Target, a DUF3006 domain-containing protein from Bacillota: MKDKAVVDRIVDGLHAVLLVGESEEERIVPLARLPEGVREGMWLEVRFDGETLVEAEIDHEETERVKKRIAAKLEALRRRGLKGM

Starting nanobody (VHH), numbered sequentially rather than by an antibody scheme: EVQLLESGGGLVQPGGSLRLSCAASGRTISDYMLAWFRQAPGKERELVSEITSSGITNYADSVKGRFTISRDNSKNTLYLQMNSLKPEDTAVYYCNAILSRSRRVESYWGQGTLVTVSS

The two are predicted to dock like this:
């Protein structure tokens, strides 16, 4: 069963710390086991067999969806500040 | 606050063997994921093998079947047994210990030990 995960941190350009599933369980995986082009903040679809990562794909749609949502929240905060009281 | 010190590197002929050790001090490393990385001249540092705190191992395809990673938590030490060595295995080998807990990452590196495979 595949889970969604987000790349929380890339350490020394060699390991990724993933937050996996709704529980945001922390998992460390070698960056070499992930698709090329993985960066911090990207969403992945992953499958683990125990502690072993067996599948990983970049979820470009979820990555962009979250990126747009964050940008919209920041713009709304800026608009409230500009309106004054 | 974890210090890692590699040893066991040297010059060896093709087909030979070496055993690398990485002694940790300052803190027990039993909860850490441990790994060997290597860096050849003019190349990027690459994963050789890693071993989880529970003992699950992973190997780069290029070393699978020839190298064996192991850990001895009672001695706070990581090992790499390297057999059937090839000139392409020539590199500085680095020990790594990494742990992520409560969104905080600890990552420590040794200074490396040189392995040269040559006639």

The site lies mostly on the target's strands, where hydrophobic V11, L14, V17, L19, I28 and P30 sit among R9, H15, E24 and E26. Loop residues D12, G50 and E51, strand residues D49 and T52, and helical R33 also belong to it. The starting nanobody engages it mainly through CDR3, with help from CDR1, CDR2 and the framework.

All structures and outcomes here are computed, with effects on binding inferred from models of the complex rather than measured. Each candidate is compared with the parent, the best design up to that point.

The first candidate, S54M+V105F, is predicted to diminish binding sharply. In the parent, S54 in CDR2 hydrogen-bonds to target E51, and V105 in CDR3 rests against target R9 and V11. Methionine gives up the hydroxyl and phenylalanine needs more room, but the candidate has no reliable placement, so neither can be singled out.

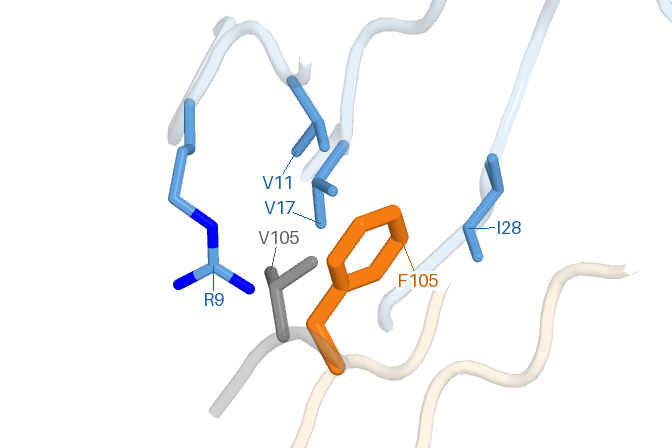
V105F beside target R9, V11, V17 and I28, with the old side chain gray, the new one orange and target residues blue. The close-ups each come from a single predicted structure, whose polar contacts are dashed; the text counts only contacts that most of the models share.

With S54R+S107D, the modelled interface deteriorates badly, and no convincing complex forms. The parent's S107, in CDR3, hydrogen-bonds to target D12, so aspartate would put one carboxylate beside another. That repulsion is a plausible cause, although the bulky arginine replacing S54 near target E51 may contribute.

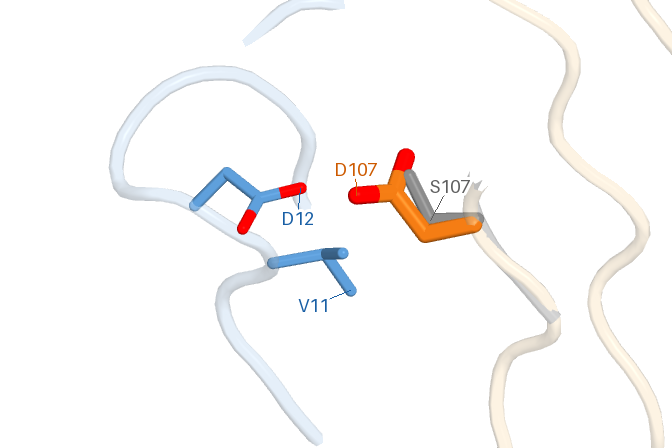
S107D near target V11 and D12, overlaid on the parent's pose.

I56W, in CDR2, is predicted to be tolerated, with no real change in binding. Isoleucine only grazes target E51 and T52, whereas the broad indole lies across target D49, G50 and E51. Binder T52 also packs against E51, but binder K64 comes close to the like-charged target R33, perhaps offsetting the added contact. The parent stays.

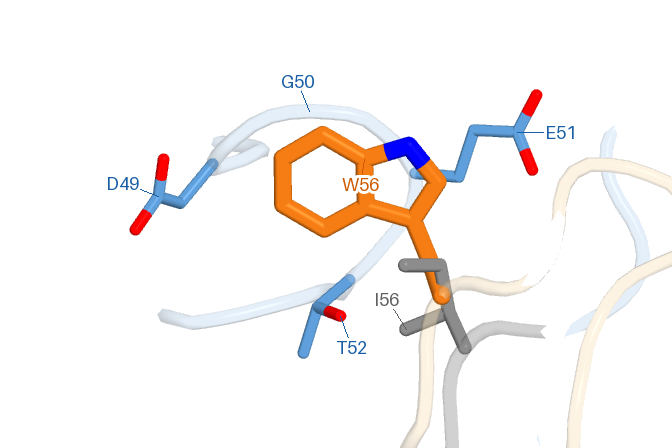
I56W with target D49, G50, E51 and T52.

N58L+N96S is predicted to be very damaging. N58 in CDR2 only brushes target R33, and N96 in CDR3 only brushes target H15, yet the candidate finds no dependable pose. Such faint contacts do not explain the loss, though both mutations remove an amide that could hydrogen-bond to its neighbor.

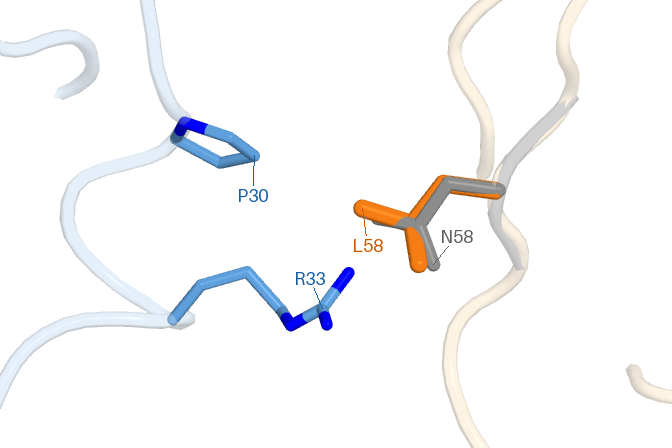
N58L near target P30 and R33, superimposed on the parent's pose.

E50Q, in CDR2, is predicted to boost binding. Glutamine packs against target P30 just as glutamate does, while binder N96 gains a hydrogen bond to target H15 and binder T52 gains packing against target E51. A neutral amide of similar size is probably easier to bury against a proline ring, especially on such an acidic target. This candidate becomes the parent.

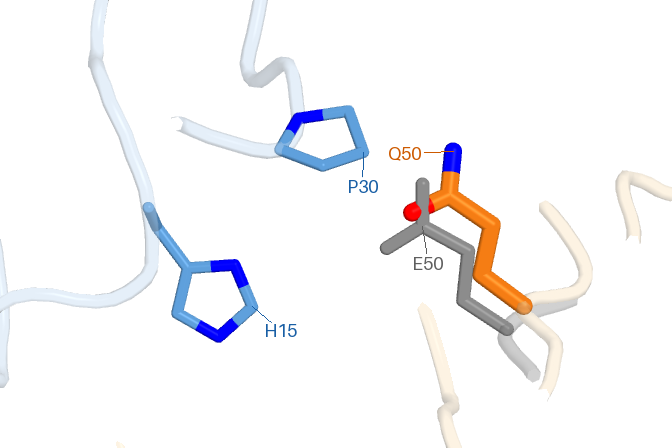
E50Q with target H15 and P30.

On that background, I98Y is predicted to bind far worse. I98 in CDR3 nestles among target V11, H15 and I28, a largely hydrophobic patch well suited to a branched aliphatic side chain. The tyrosine variant cannot be placed with confidence, which suggests that its long, rigid ring fits the space poorly.

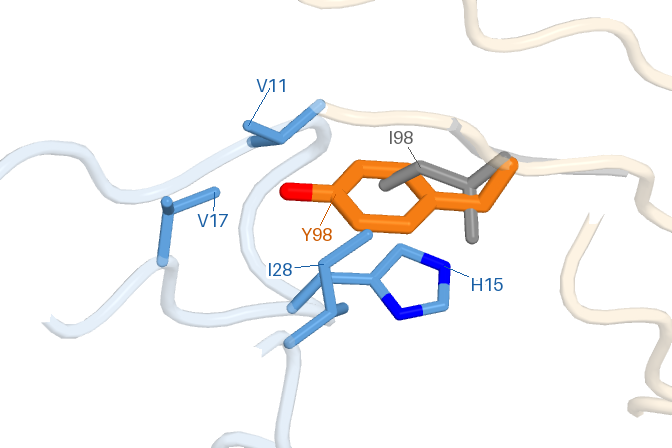
I98Y among target V11, H15, V17 and I28, overlaid on the parent's pose.

The CDR3 pair L99Q+S107D is predicted to diminish binding severely, leaving no credible pose. L99 has only a glancing contact with target I28, whereas S107 has its hydrogen bond to target D12. Both candidates carrying S107D fare badly, which casts suspicion on the acid, although neither tests it alone.

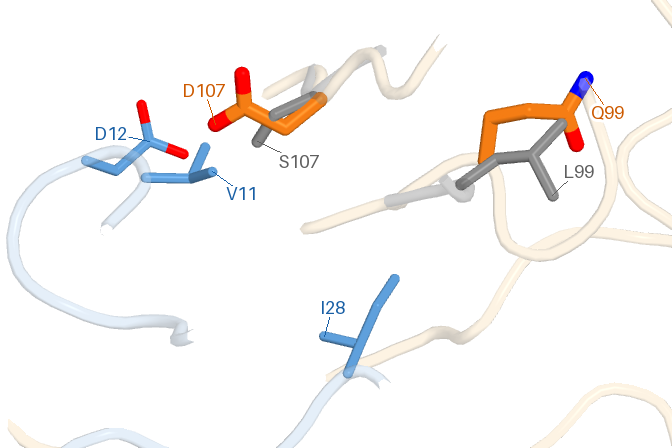
L99Q+S107D near target V11, D12 and I28, laid onto the parent's pose.

R104D, also in CDR3, is predicted to bind worse. Arginine and aspartate alike make only marginal contact with target R9, and no salt bridge appears, so direct contacts do not account for the decline. Reversing a charge near an acidic target, or altering the loop's preferred shape, might be responsible.

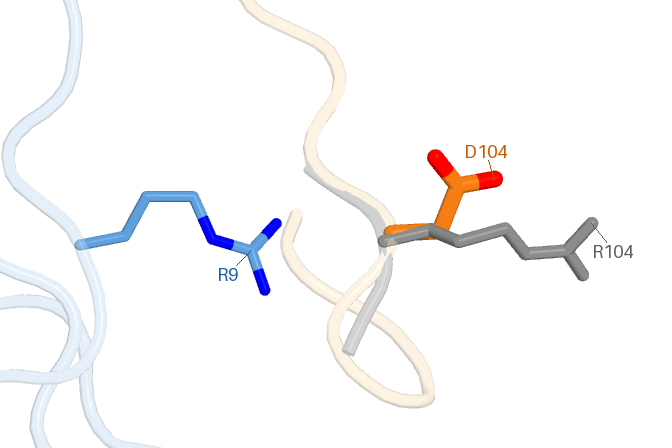
R104D beside target R9.

M33L+I56W is predicted to be advantageous. In CDR1, leucine keeps methionine's packing against target I28 with a less flexible side chain. At binder position 56, contact with target E51 widens to include D49 and G50. Binder T57 gains a backbone hydrogen bond to target T52, although binder S54 loses its bond to E51 and binder K64 approaches target R33.

Since I56W alone made little difference before E50Q was present, the gain could come from leucine or from the combination. Both mutations join E50Q in the new parent.

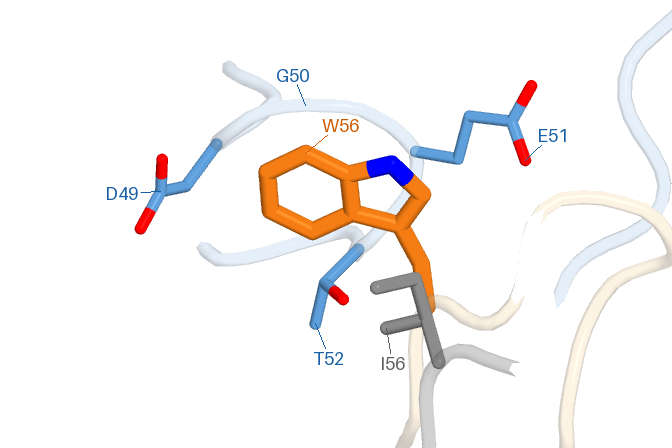
I56W against target D49, G50, E51 and T52.

With S107K, the modelled interface deteriorates drastically. A lysine might seem a natural partner for target D12, yet exchanging serine's short hydrogen bond for a possible salt bridge leaves no trustworthy pose. The side chain is probably too long for a partner this close.

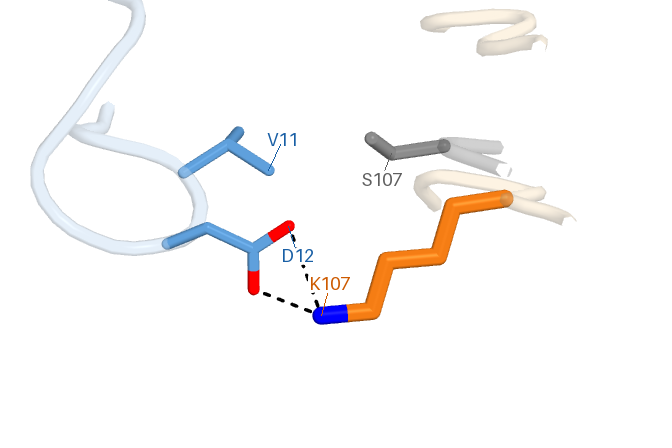
S107K next to target V11 and D12.

I98L+S100G is predicted to be highly damaging, and the complex is no longer modelled with confidence. Leucine shifts the branch point of the side chain that fits target V11, H15 and I28. Glycine removes the S100 side chain, where the parent packs against target V17 and I28 and hydrogen-bonds to E26, and it may loosen CDR3. Either mutation could be responsible.

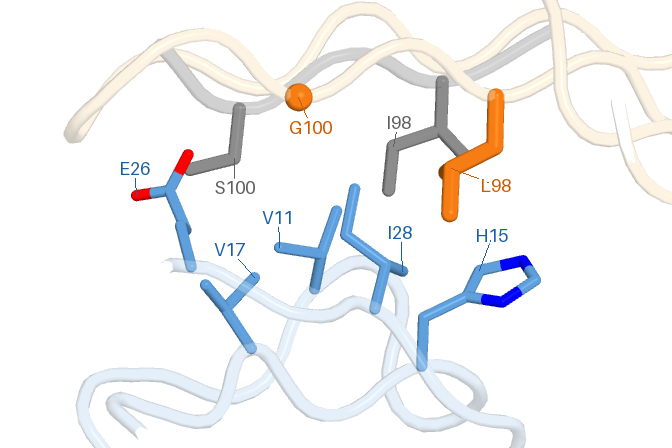
I98L+S100G with target V11, H15, V17, E26 and I28.

Q50W is predicted to bind much worse. Tryptophan still packs against target P30, and binder S54 regains its bond to target E51. However, the backbone hydrogen bonds from binder T57 to target T52 and from binder Y59 to target R33 disappear. Even with binder K64 now clear of R33, the exchange is poor, probably because the large ring pushes this end of CDR2 away.

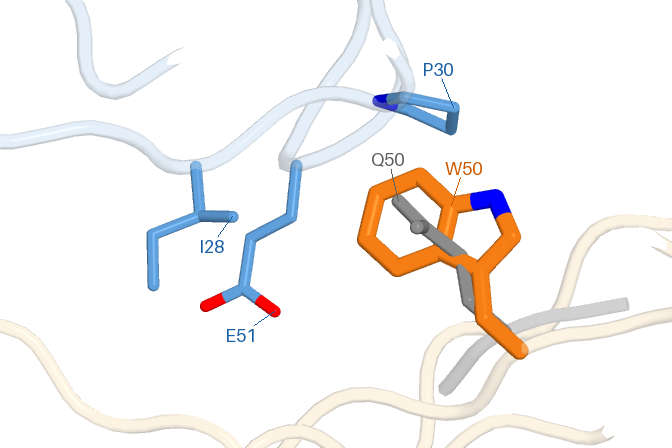
Q50W with target I28, P30 and E51.

S100K is predicted to diminish binding greatly. Lysine keeps contact with target V17 and forms a salt bridge with E26, but it loses I28 and brings its charge close to target R9. Nearby, binder S102 loses its backbone hydrogen bond to E26, and binder R103 loses both its packing on target L19 and its salt bridge with E24. The long side chain seems to gain its ion pair by displacing the rest of the loop.

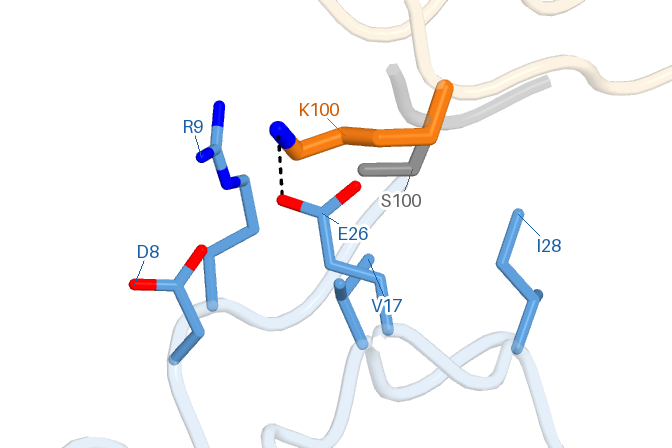
S100K among target D8, R9, V17, E26 and I28.

For W56Q+V105L, the modelled interface deteriorates markedly, with no reliable pose. Glutamine removes the indole that covers target D49, G50 and E51, while leucine enlarges the side chain facing target R9 and V11. Both enlargements of V105 appear in poor candidates, hinting at limited room, but each comes with a CDR2 mutation.

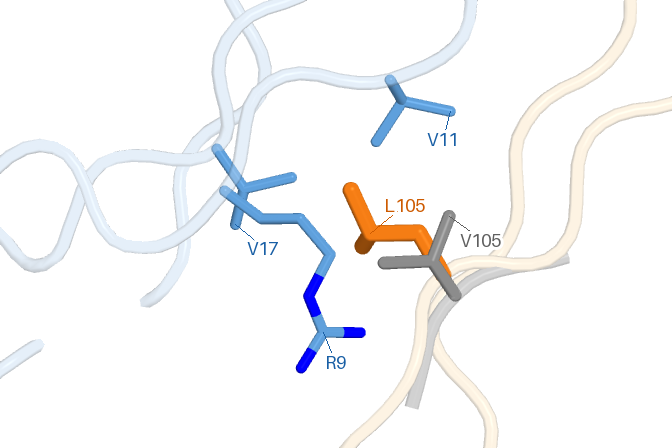
V105L near target R9, V11 and V17, superimposed on the parent's pose.

S54T+S107R is predicted to bind far worse and gives no convincing complex. Binder S54 now scarcely reaches target E51, and threonine is a modest change. Arginine in place of the serine bonded to target D12 is the likelier culprit, given the result with lysine, though this pair cannot establish it.

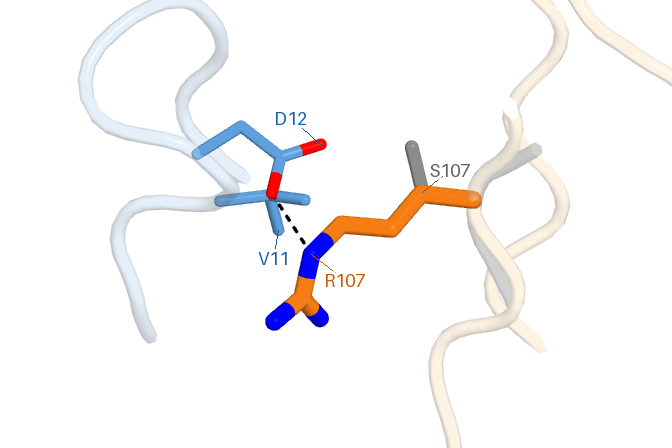
S107R next to target V11 and D12.

S107N is predicted to be tolerated, leaving binding about level. Asparagine keeps the hydrogen bond to target D12 and adds packing against V11, while binder W109 loses its packing on D12. A compact, neutral hydrogen-bond donor appears able to stand in for serine. With no net gain, the parent keeps S107.

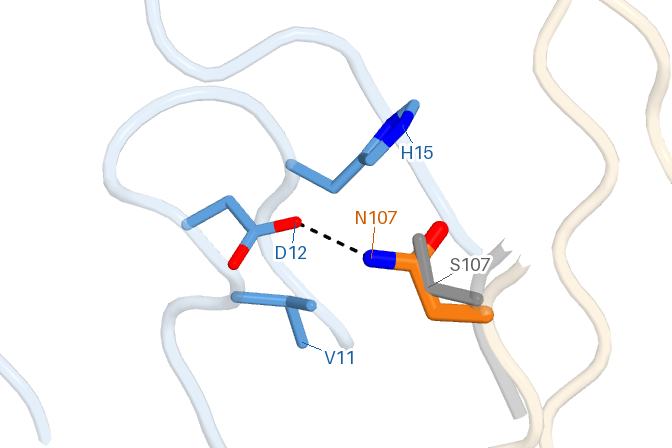
S107N with target V11, D12 and H15.

S107Y is predicted to be severely damaging. Tyrosine has a hydroxyl, as serine does, but carries it at the far end of a ring, where it would probably overshoot target D12. The lack of any dependable pose fits the idea that this position has little room.

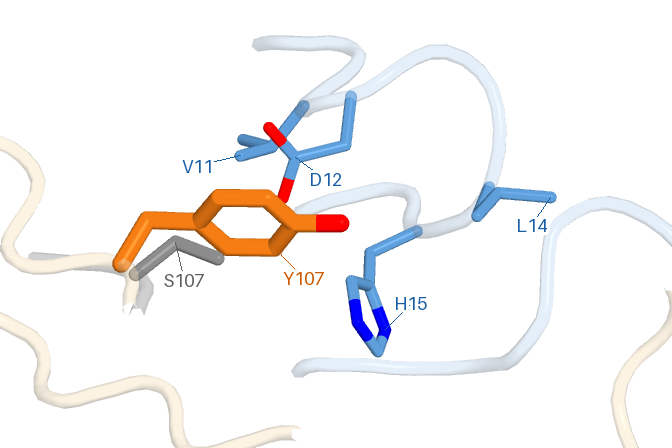
S107Y near target V11, D12, L14 and H15, overlaid on the parent's pose.

S54H+W56R is predicted to diminish binding steeply. Histidine hydrogen-bonds to and packs against target E51, which serine hardly reaches. Arginine, however, only skims target D49, G50 and E51 despite its complementary charge, and binder T57 loses its backbone bond to target T52. Losing the aromatic surface may outweigh the new bond, although the two mutations are not separated.

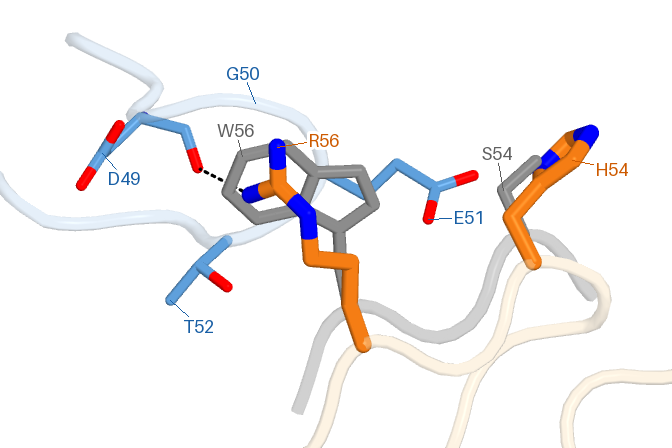
S54H+W56R with target D49, G50, E51 and T52.

The best design overall is M33L+E50Q+I56W, which has a confidently modelled interface and is predicted to bind far better than the starting nanobody: EVQLLESGGGLVQPGGSLRLSCAASGRTISDYLLAWFRQAPGKERELVSQITSSGWTNYADSVKGRFTISRDNSKNTLYLQMNSLKPEDTAVYYCNAILSRSRRVESYWGQGTLVTVSS

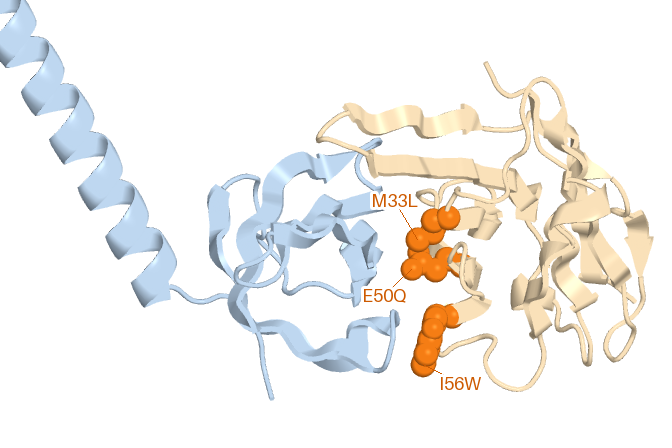
The final complex, with the target pale blue, the binder pale orange and the side chains that differ from the start as orange spheres.

The predictions favor a binder that preserves the close fit of CDR3. Binder I98 supplies aliphatic packing against target V11, H15 and I28, and compact V105 meets target R9 and V11. A small polar residue at binder position 100 appears to let S102 and R103 hold target E26, with R103 also reaching target R9, L19 and E24. Position 107 calls for a short, neutral donor to target D12, either serine or asparagine. Around these, binder N96 bonds to target H15, and framework F37, R45 and W109 cover target L14, although those framework contacts remain untested by mutation.

Outside CDR3, the models prefer a neutral, medium-sized glutamine at binder position 50 against target P30. They also favor binder L33 on target I28 together with binder W56 across target D49, G50 and E51, with the backbone bonds from binder T57 and Y59 intact.

They disfavor large rings at binder positions 50, 98 and 107, lysine at 100 or 107, and aspartate at 104 and probably 107. Although the target is acidic, no candidate that adds a lysine or arginine is predicted to bind better, so side-chain size and fit appear to matter more here than an extra opposite charge.